Q: What problem does this site pose?

A: The target is a TNFR-Cys domain-containing protein from *Mugilogobius chulae*, and the binder is a 63-residue minibinder. Structures and binding changes alike are a prediction model's output; nothing here was measured in a lab.

Target sequence: MSMRSLPHCGHQVLHGGLGSRCVPCENGTYMDKPNGELKCLLCSVCHSGRGLTQLQPCTSKANTICGARSGFFCQNFRESSASCEVAQKHSSCSPGQRVQKPGTSSSDTECEDCPEGYFSPAGFNCTAWTVCPEAHLEVRPGTKQEDVVCGGGGAGSRSHFI
Starting binder, the first template: QNQQESKEERAEMLRRKMEKAEKKLKRMRKHKKDLSPAVIEYYKKDYEEQKKIYEEFMKENNQ

A model of the two together, with the target as the first chain:
């Protein structure tokens, strides 16, 4: 003899002589399978501290579905529930790098060092170094982070360096 | 030479990410009939972003 009065289900089941008898899951629980032997499961919460946002609320038939928050990407995707379990904030690129691939909800930002002869002061795009005009001396060489600095254009005078 | 090989490896990686996102979207549409339109749109947006990234990379690297 079963110790439970009726099994739970998240789907409507005909009562009164057709098919299996069951009761709907209580608020805060769900059952997404038509198997009356399983107990209702607790609804998941999309914790913002894990980088998550709610895409679909929990119902008696279906668990909460979480996705990555804007500016985050999902690290742990659970295929069976179509839900993200943990998301991480997109990386930023450093000076001397460019954004090779922008971050998405499923992948991080990817950064790439500037090639030789280029610089990126803000870490977004690489720009070619300035080429100093013939009459101008290079006061400061370029780096991956900063442009070349050229001297003044006066009559061949060196600028004030060293 | 090494830059060309790295670009080819990167193109393949981006293609695989786009294809993975596409397969995920197809599974969501086919096998999870109770998903709300908002959930489907979320995964559709992810596929479209991965596709755009791949296509822009290929455009920049084709002469």
């Amino acid at each position: 003899m079963s110790m439970r009065s009726l099994p739970h289900c998240g789907h409507q089941v005909l009562h009164g002589g057709l098919g299996s008898r069951c009761v709907p899951c209580e608020n805060g629980t769900y059952m997404d399978k038509p198997n009356g032997e399983l107990k209702c499961l607790l609804c998941s919460v999309c914790h913002s501290g894990r980088g998550l946002t709610q895409l679909q609320p929990c119902t008696s038939k279906a668990n909460t579905i979480c996705g990555a928050r804007s500016g985050f990407f999902c690290q742990n995707f659970r295929e069976s529930s179509a839900s993200c379990e943990v998301a991480q904030k997109h990386s930023s690129c450093s000076p001397g790098q460019r954004v090779q691939k922008p971050g998405t909800s499923s992948s991080d930002t990817e950064c790439e060092d500037c090639p030789e002869g280029y610089f990126s002061p803000a870490g977004f795009n690489c720009t070619a170094w300035t080429v100093c005009p013939e009459a101008h001396l290079e006061v400061r060489p370029g780096t991956k982070q900063e442009d070349v600095v050229c001297g003044g254009g006066g009559a061949g005078s060196r600028s004030h360096f060293i | 030479q090494n830059q060309q090989e790295s670009k080819e490896e990167r193109a393949e990686m981006l293609r695989r990410k786009m294809e993975k996102a596409e397969k995920k979207l197809k599974r969501m549409r086919k096998h999870k009939k109770d998903l709300s339109p908002a959930v489907i749109e979320y995964y559709k947006k992810d596929y479209e972003e991965q596709k755009k990234i791949y296509e822009e990379f290929m455009k920049e690297n084709n002469q």

The target's surface is mixed. Leu55, Ile65, Phe77 and Ala82 are greasy and favour burial; Ser80 and Ser105 to Ser107 want hydrogen bonds; Glu79 and Glu110 are negative, while Lys101 is positive. A binder has to satisfy all of these with two helices and the loop between them.

Variant 1: positions 17, 39 and 43

Q: The mutations are Lys17Glu, Val39Ile and Tyr43Asn. In the template, Lys17 forms a salt bridge with the target's Glu110, Val39 packs on its Leu55, Gln56 and Ile65, and Tyr43 packs on Phe77 and hydrogen-bonds to the backbone of Ala82. Is binding to the target preserved?

A: No, it's predicted to be greatly reduced, and the template stays. The model finds no reliable pose, so new contacts can't be read. Lys17Glu probably hurts by setting negative charge against Glu110, though the three effects can't be separated.

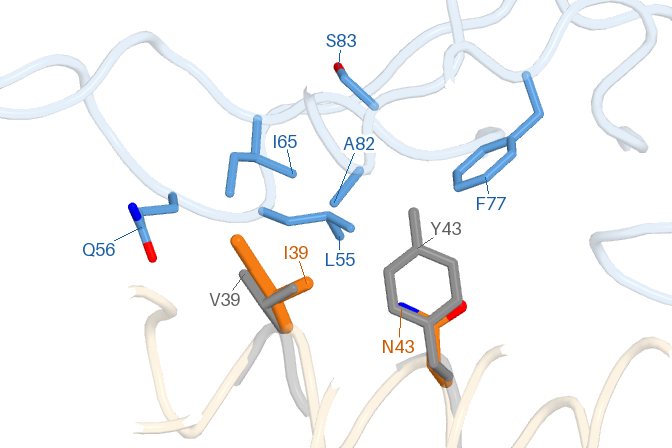
Val39Ile and Tyr43Asn laid onto the earlier pose, with old side chains gray, new ones orange and the target's Leu55, Gln56, Ile65, Phe77, Ala82 and Ser83 blue. Dashes in these pictures mark polar contacts in a single prediction; the description keeps to bonds found in a majority of the models.

Variant 2: positions 10, 24 and 53

Q: What's the verdict on Arg10Glu, Lys24Trp and Ile53Glu? Arg10 packs on the target's Gln100 and pairs with Glu110, Lys24 packs on Phe77, and Ile53 packs on Lys101 and Pro102.

A: Unfavourable, with much weaker predicted binding; the template is kept. No trustworthy arrangement emerges. One likely factor is Arg10Glu, which swaps an attraction to Glu110 for a repulsion.

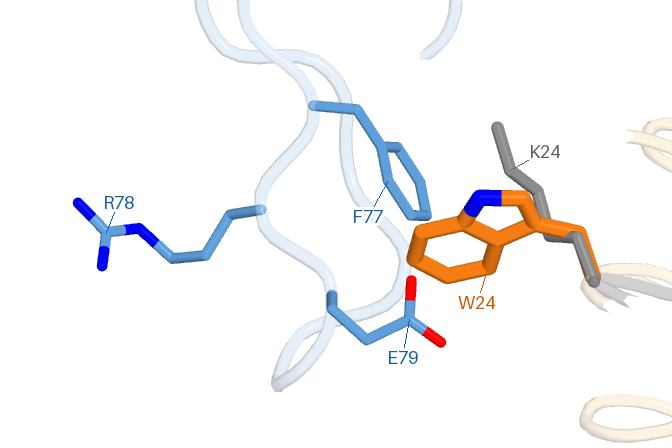
Lys24Trp laid onto the earlier pose, near the target's Phe77, Arg78 and Glu79.

Variant 3: positions 27, 36 and 42

Q: Arg27His, Ser36Gln and Tyr42Met come together. Arg27 pairs with the target's Glu79. Ser36 hydrogen-bonds to Gln56 through both backbone and side chain. Tyr42 packs on Leu55, Gly67 and Ser105 and hydrogen-bonds to the backbone of Ala68. Would this variant be a stronger or a weaker candidate?

A: Far weaker, by the model's reckoning, so the template doesn't change. The predicted pose is too uncertain to give contacts. Met42 is greasy but has no hydroxyl to replace tyrosine's hydrogen bond, which may contribute.

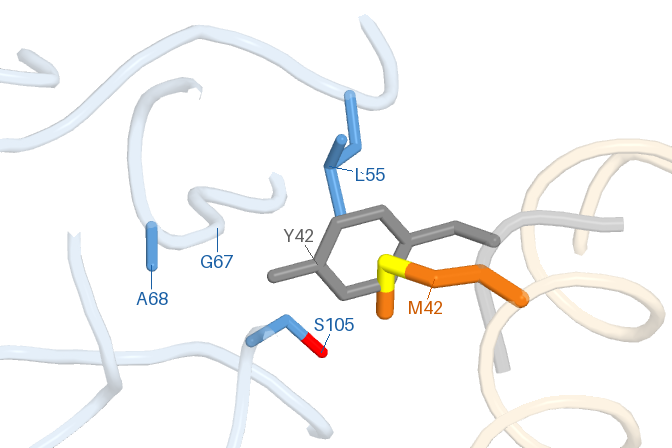
Tyr42Met near the target's Leu55, Gly67, Ala68 and Ser105.

Variant 4: positions 24, 28 and 42

Q: Now take Lys24Ala, Met28Lys and Tyr42Asn. Lys24 packs on the target's Phe77, Met28 on Phe77 and Ala82, and Tyr42 has the contacts just described. If this variant were made, would it lose grip on the target?

A: Yes, its grip is predicted to loosen severely, and the template stands. Again the interface can't be placed with confidence. Asn42 is small and polar, so it probably fills the greasy surface around Leu55 poorly.

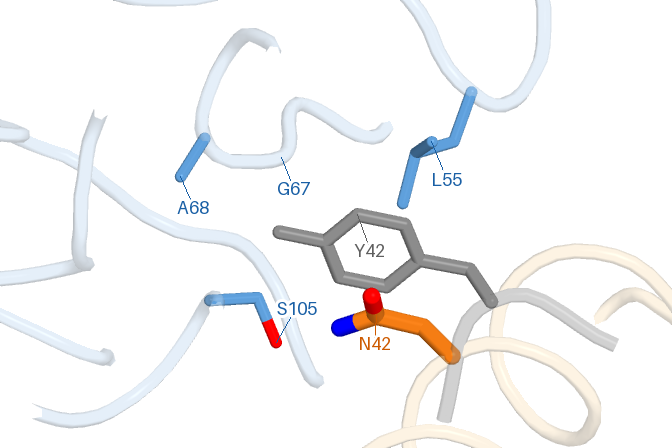
Tyr42Asn near the target's Leu55, Gly67, Ala68 and Ser105.

Variant 5: positions 23, 27 and 39

Q: What are Lys23Gln, Arg27Tyr and Val39Ala likely to do to binding? Lys23 has no steady contact, Arg27 pairs with the target's Glu79, and Val39 packs on Leu55, Gln56 and Ile65.

A: Likely diminish it, the model says, though less drastically than a collapse of the pose; the template remains. Tyr27 only grazes Glu79 and Ser80, Ala39 only grazes Leu55 and Gln56, and Gln23 stays idle. Ser36 gains a hydrogen bond to the backbone of Leu55, evidently not enough. Alanine's smaller side chain plausibly leaves the greasy patch underfilled.

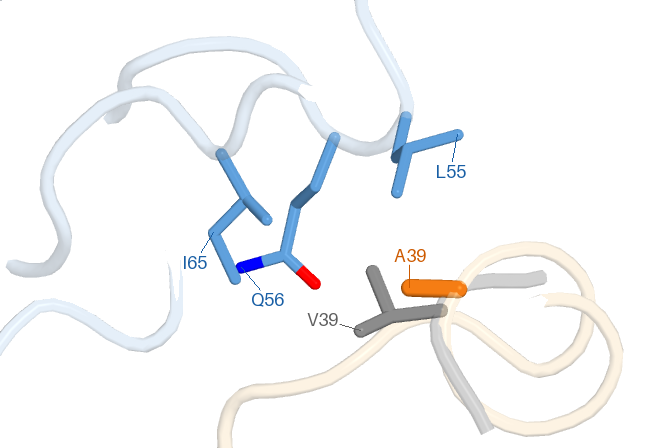
Val39Ala near the target's Leu55, Gln56 and Ile65.

Variant 6: positions 39, 50 and 53

Q: Judge the variant with Val39Ile, Gln50Tyr and Ile53Val. Val39 packs on the target's Leu55, Gln56 and Ile65; Gln50 hydrogen-bonds to Thr104, Ser106 and Ser107; Ile53 packs on Lys101 and Pro102. Does binding drop?

A: Yes, it drops a long way in the prediction, and the template is unchanged. There is no dependable pose to inspect. Two of the swaps are mild, greasy for greasy; Gln50Tyr is the biggest change in size and may be the harder one to fit, but nothing isolates it.

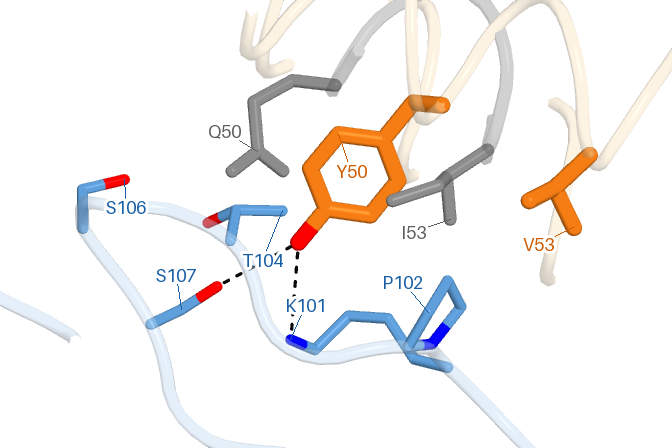
Gln50Tyr and Ile53Val near the target's Lys101, Pro102, Thr104, Ser106 and Ser107.

Variant 7: positions 24, 28 and 43

Q: The mutations are Lys24Arg, Met28Tyr and Tyr43Phe. Lys24 packs on the target's Phe77, Met28 on Phe77 and Ala82, and Tyr43 on Phe77, with a hydrogen bond to the backbone of Ala82. Is binding preserved?

A: Preserved and improved, according to the model, so this variant becomes the template. Arg24 keeps Phe77 and adds a salt bridge with Glu79. Tyr28 keeps its packing and adds hydrogen bonds to Glu79, side chain and backbone. Phe43 gives up a hydrogen bond but packs on both Phe77 and Ala82. The added polar contacts to Glu79 probably help; the share of each mutation is unknown.

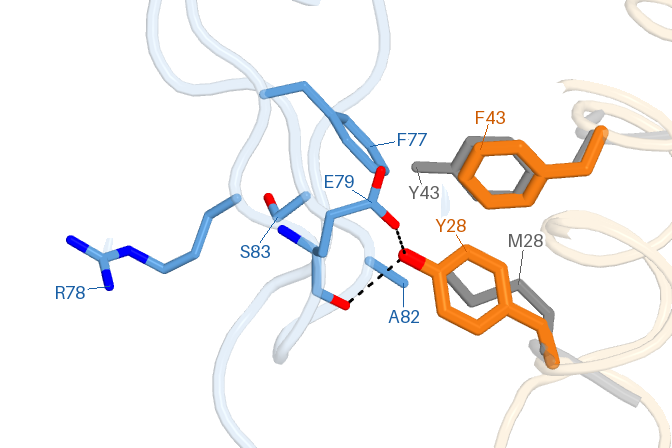
Met28Tyr and Tyr43Phe near the target's Phe77, Arg78, Glu79, Ala82 and Ser83.

Variant 8: positions 28, 43 and 46

Q: From the new template, what's the verdict on Tyr28Phe, Phe43Met and Asp46Tyr? Tyr28 and Phe43 have the contacts just gained, and Asp46 hydrogen-bonds to the target's Ser105 and Ser106.

A: Unfavourable, with far weaker binding expected; the template holds. The model can't settle the complex. Phe28 lacks the hydroxyl that served Glu79, a plausible part of the loss.

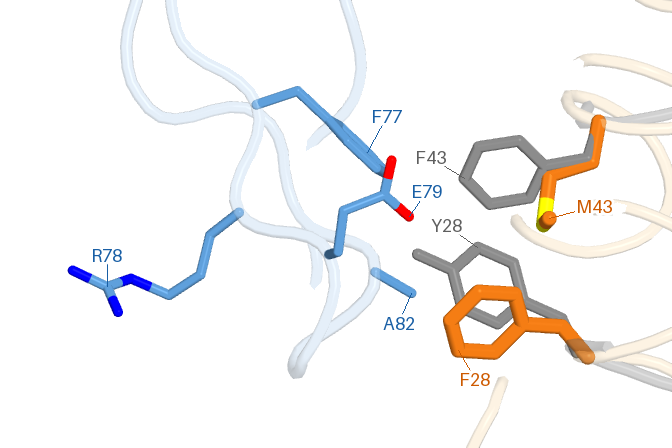
Tyr28Phe and Phe43Met laid onto the earlier pose, near the target's Phe77, Arg78, Glu79 and Ala82.

Variant 9: positions 24, 28 and 49

Q: Consider Arg24Glu, Tyr28Thr and Glu49Ser. Arg24 packs on the target's Phe77 and pairs with Glu79, Tyr28 packs on Phe77 and Ala82 and hydrogen-bonds to Glu79, and Glu49 lightly touches Thr104 and Ser105. Stronger or weaker?

A: Much weaker, it's predicted, and the template is retained. No contacts can be assigned with confidence. Glu24 would face Glu79 with like charge, a likely penalty.

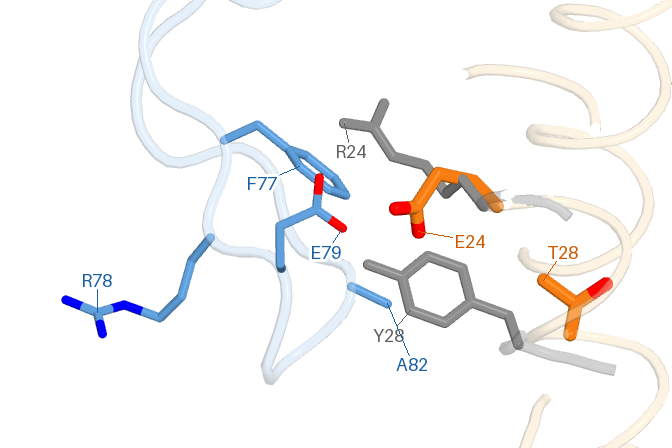
Tyr28Thr and Arg24Glu laid onto the earlier pose, near the target's Phe77, Arg78, Glu79 and Ala82.

Variant 10: positions 32 and 49

Q: Lys32Arg and Glu49Asp both keep their charge. Lys32 hydrogen-bonds to the backbone of the target's Ser80 and packs on Ser81; Glu49 has only light contact with Thr104 and Ser105. Would this variant lose grip?

A: No, its grip is predicted to tighten, and it becomes the template. Arg32 keeps the Ser80 hydrogen bond but not the Ser81 packing, Asp49 packs on Thr104, and the binder's Leu35 now packs on Ala82. These contacts are modest and don't clearly explain the gain.

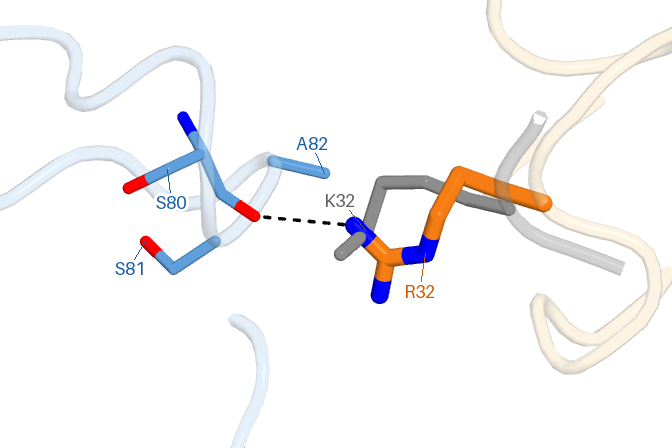
Lys32Arg near the target's Ser80, Ser81 and Ala82.

Variant 11: positions 32, 46 and 50

Q: What are Arg32His, Asp46Trp and Gln50Ile likely to do? Arg32 hydrogen-bonds to the backbone of the target's Ser80, Asp46 to Ser105 and Ser106, and Gln50 to Thr104, Ser106 and Ser107.

A: Likely diminish binding, in the model's view, so the template stays. His32 loses its contact and Ile50 merely brushes Ser106. Trp46 packs on Cys74, Phe77 and Ser106, but Leu14, Tyr28 and Leu35 lose packing. Greasy side chains probably serve the serines poorly.

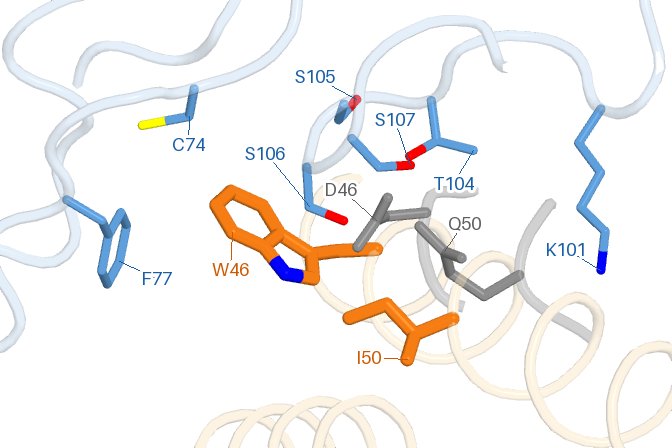
Asp46Trp and Gln50Ile near the target's Cys74, Phe77, Lys101, Thr104, Ser105, Ser106 and Ser107.

Variant 12: positions 1, 4 and 50

Q: Judge Gln1Ser, Gln4Gly and Gln50His. The first two positions touch nothing steadily; Gln50 hydrogen-bonds to the target's Thr104, Ser106 and Ser107. Does binding drop?

A: No, it climbs in the prediction, and this variant is the new template. His50 keeps hydrogen bonds to Thr104 and Ser106, loses Ser107 and adds packing on Thr104. Arg10 gains a hydrogen bond to Gln100, and Asp46 one to the backbone of Ser106. Histidine's mix of polarity and ring surface may suit this spot; Ser1 and Gly4 still make no contact.

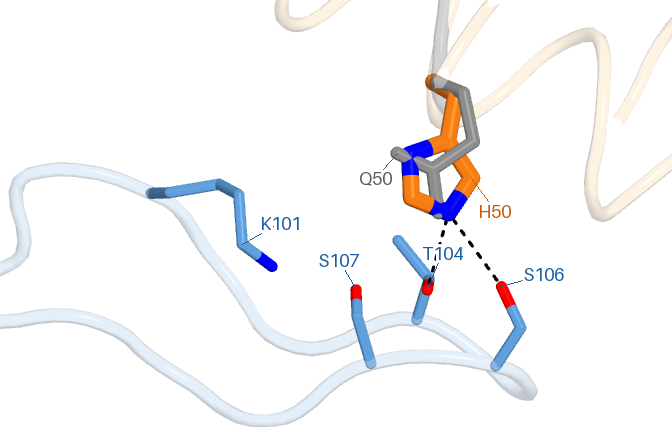
Gln50His near the target's Lys101, Thr104, Ser106 and Ser107.

Variant 13: positions 32, 43 and 53

Q: The mutations are Arg32Asn, Phe43Leu and Ile53Thr. Arg32 hydrogen-bonds to the backbone of the target's Ser80, Phe43 packs on Phe77 and Ala82, and Ile53 on Lys101 and Pro102. Is binding preserved?

A: No, it's predicted to be reduced, and the template carries on. Asn32 and Leu43 lose their contacts, and Thr53 keeps only Lys101. Lys17 regains Glu110 and His50 reaches Lys101, but packing by Leu35 and Val39 and a Ser36 hydrogen bond disappear. Leucine lacks phenylalanine's aromatic ring, which may matter against Phe77.

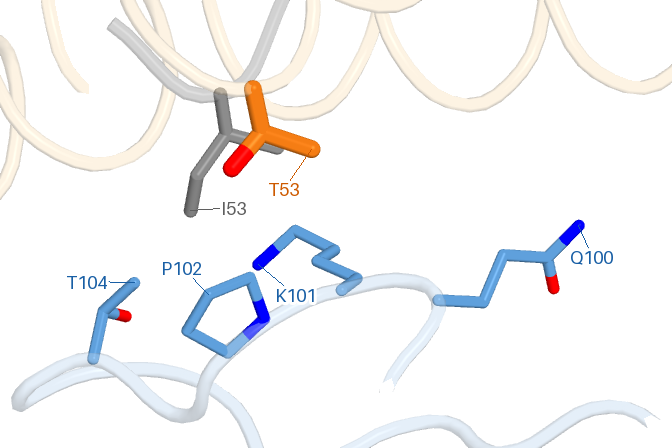
Ile53Thr near the target's Gln100, Lys101, Pro102 and Thr104.

Variant 14: positions 42 and 46

Q: What's the verdict on Tyr42Phe with Asp46Pro? Tyr42 packs on the target's Leu55, Gly67 and Ser105 and hydrogen-bonds to the backbone of Ala68; Asp46 hydrogen-bonds to Ser105 and Ser106.

A: Unfavourable, with a large predicted loss; the template survives. No firm pose results. Proline tends to disrupt a helix, and position 46 lies within one, so it is a likely culprit, but Phe42 isn't cleared.

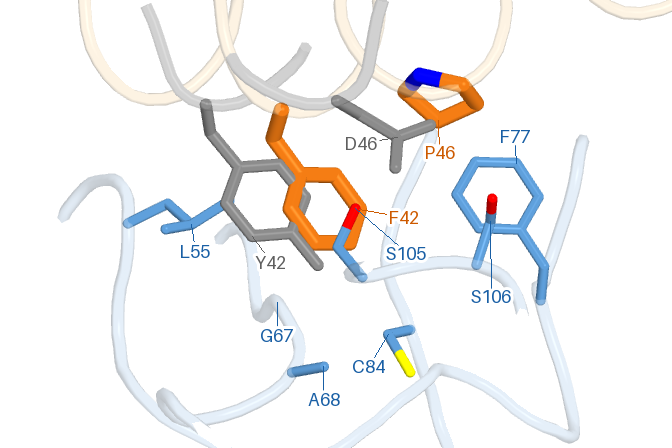
Tyr42Phe and Asp46Pro near the target's Leu55, Gly67, Ala68, Phe77, Cys84, Ser105 and Ser106.

Variant 15: positions 42 and 50

Q: Would Tyr42Glu with His50Ala make a stronger or a weaker candidate? Tyr42 has the contacts just listed, and His50 hydrogen-bonds to the target's Thr104 and Ser106 and packs on Thr104.

A: Much weaker, the model suggests, so the template is kept. Glu42 retains only Leu55 and Ala50 touches nothing steadily. Arg10 loses Gln100 and Leu14 loses Lys101, while Asp34's backbone gains a hydrogen bond to Gln56. A charged side chain probably sits badly on this greasy patch.

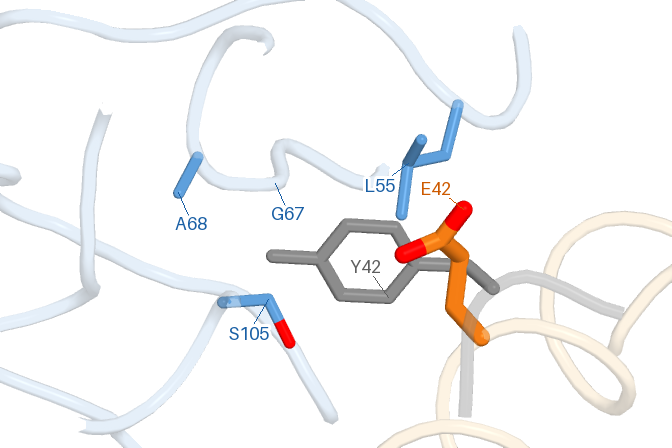
Tyr42Glu near the target's Leu55, Gly67, Ala68 and Ser105.

Variant 16: positions 2 and 52

Q: Asn2Phe and Lys52Ala change two residues with no steady contact. If this variant were made, would it lose grip on the target?

A: No, its predicted grip stays about the same, and the template isn't replaced. Phe2 just grazes the target's Glu112 and Ala52 touches nothing, which fits the small effect.

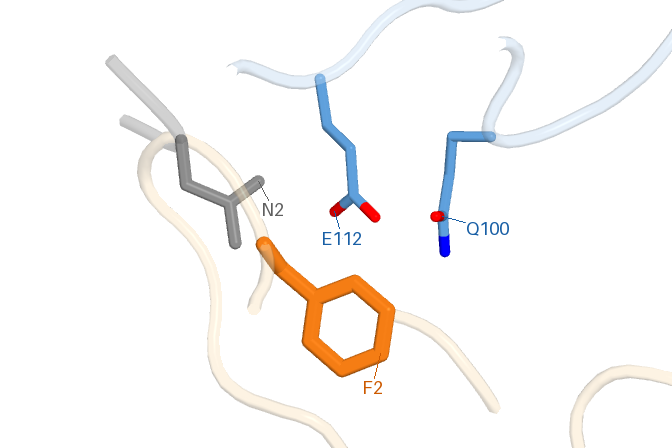
Asn2Phe near the target's Gln100 and Glu112, with the old binder laid onto the new pose.

What this target wants

Q: Which design finishes best?

A: The variant with Ser1, Gly4 and His50, built on Arg24, Tyr28, Phe43, Arg32 and Asp49. It is predicted to bind far better than the start.

Final binder: SNQGESKEERAEMLRRKMEKAEKRLKRYRKHRKDLSPAVIEYFKKDYEDHKKIYEEFMKENNQ

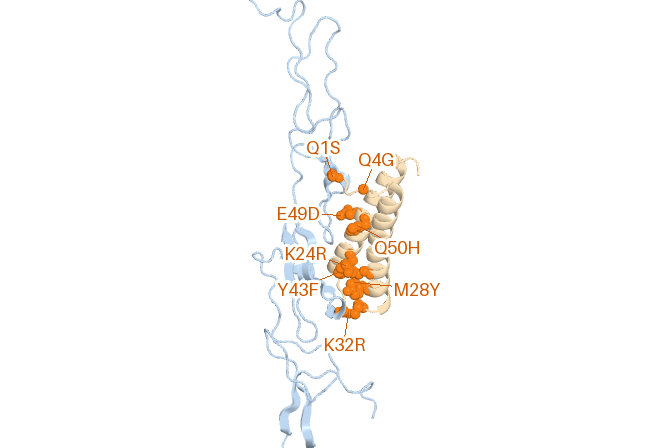
The whole final complex, with the target pale blue, the binder pale orange and side chains that differ from the start as orange spheres.

Q: What do the predictions favor in a binder for this target?

A: An aromatic, greasy centre: Phe43 and Tyr28 on the target's Phe77 and Ala82, with Tyr28 also bonding to Glu79. Beside it, Val39 and Tyr42 cover Leu55; every replacement tried at either position came in a losing variant, though always with other mutations. Positive charge suits positions 10, 24 and 27, facing Glu110 and Glu79, and Arg32 reaches Ser80. Polar side chains suit the serine-rich loop: Asp46, and His50 or Gln50. Ile53 packs on Lys101 and Pro102.

Avoid negative charge facing Glu79 or Glu110, small or charged residues at 39 and 42, and greasy replacements at 46 and 50. Since mutations were tested in groups, these are leanings rather than proven rules. Positions without contacts, such as 2 and 52, appear to offer little.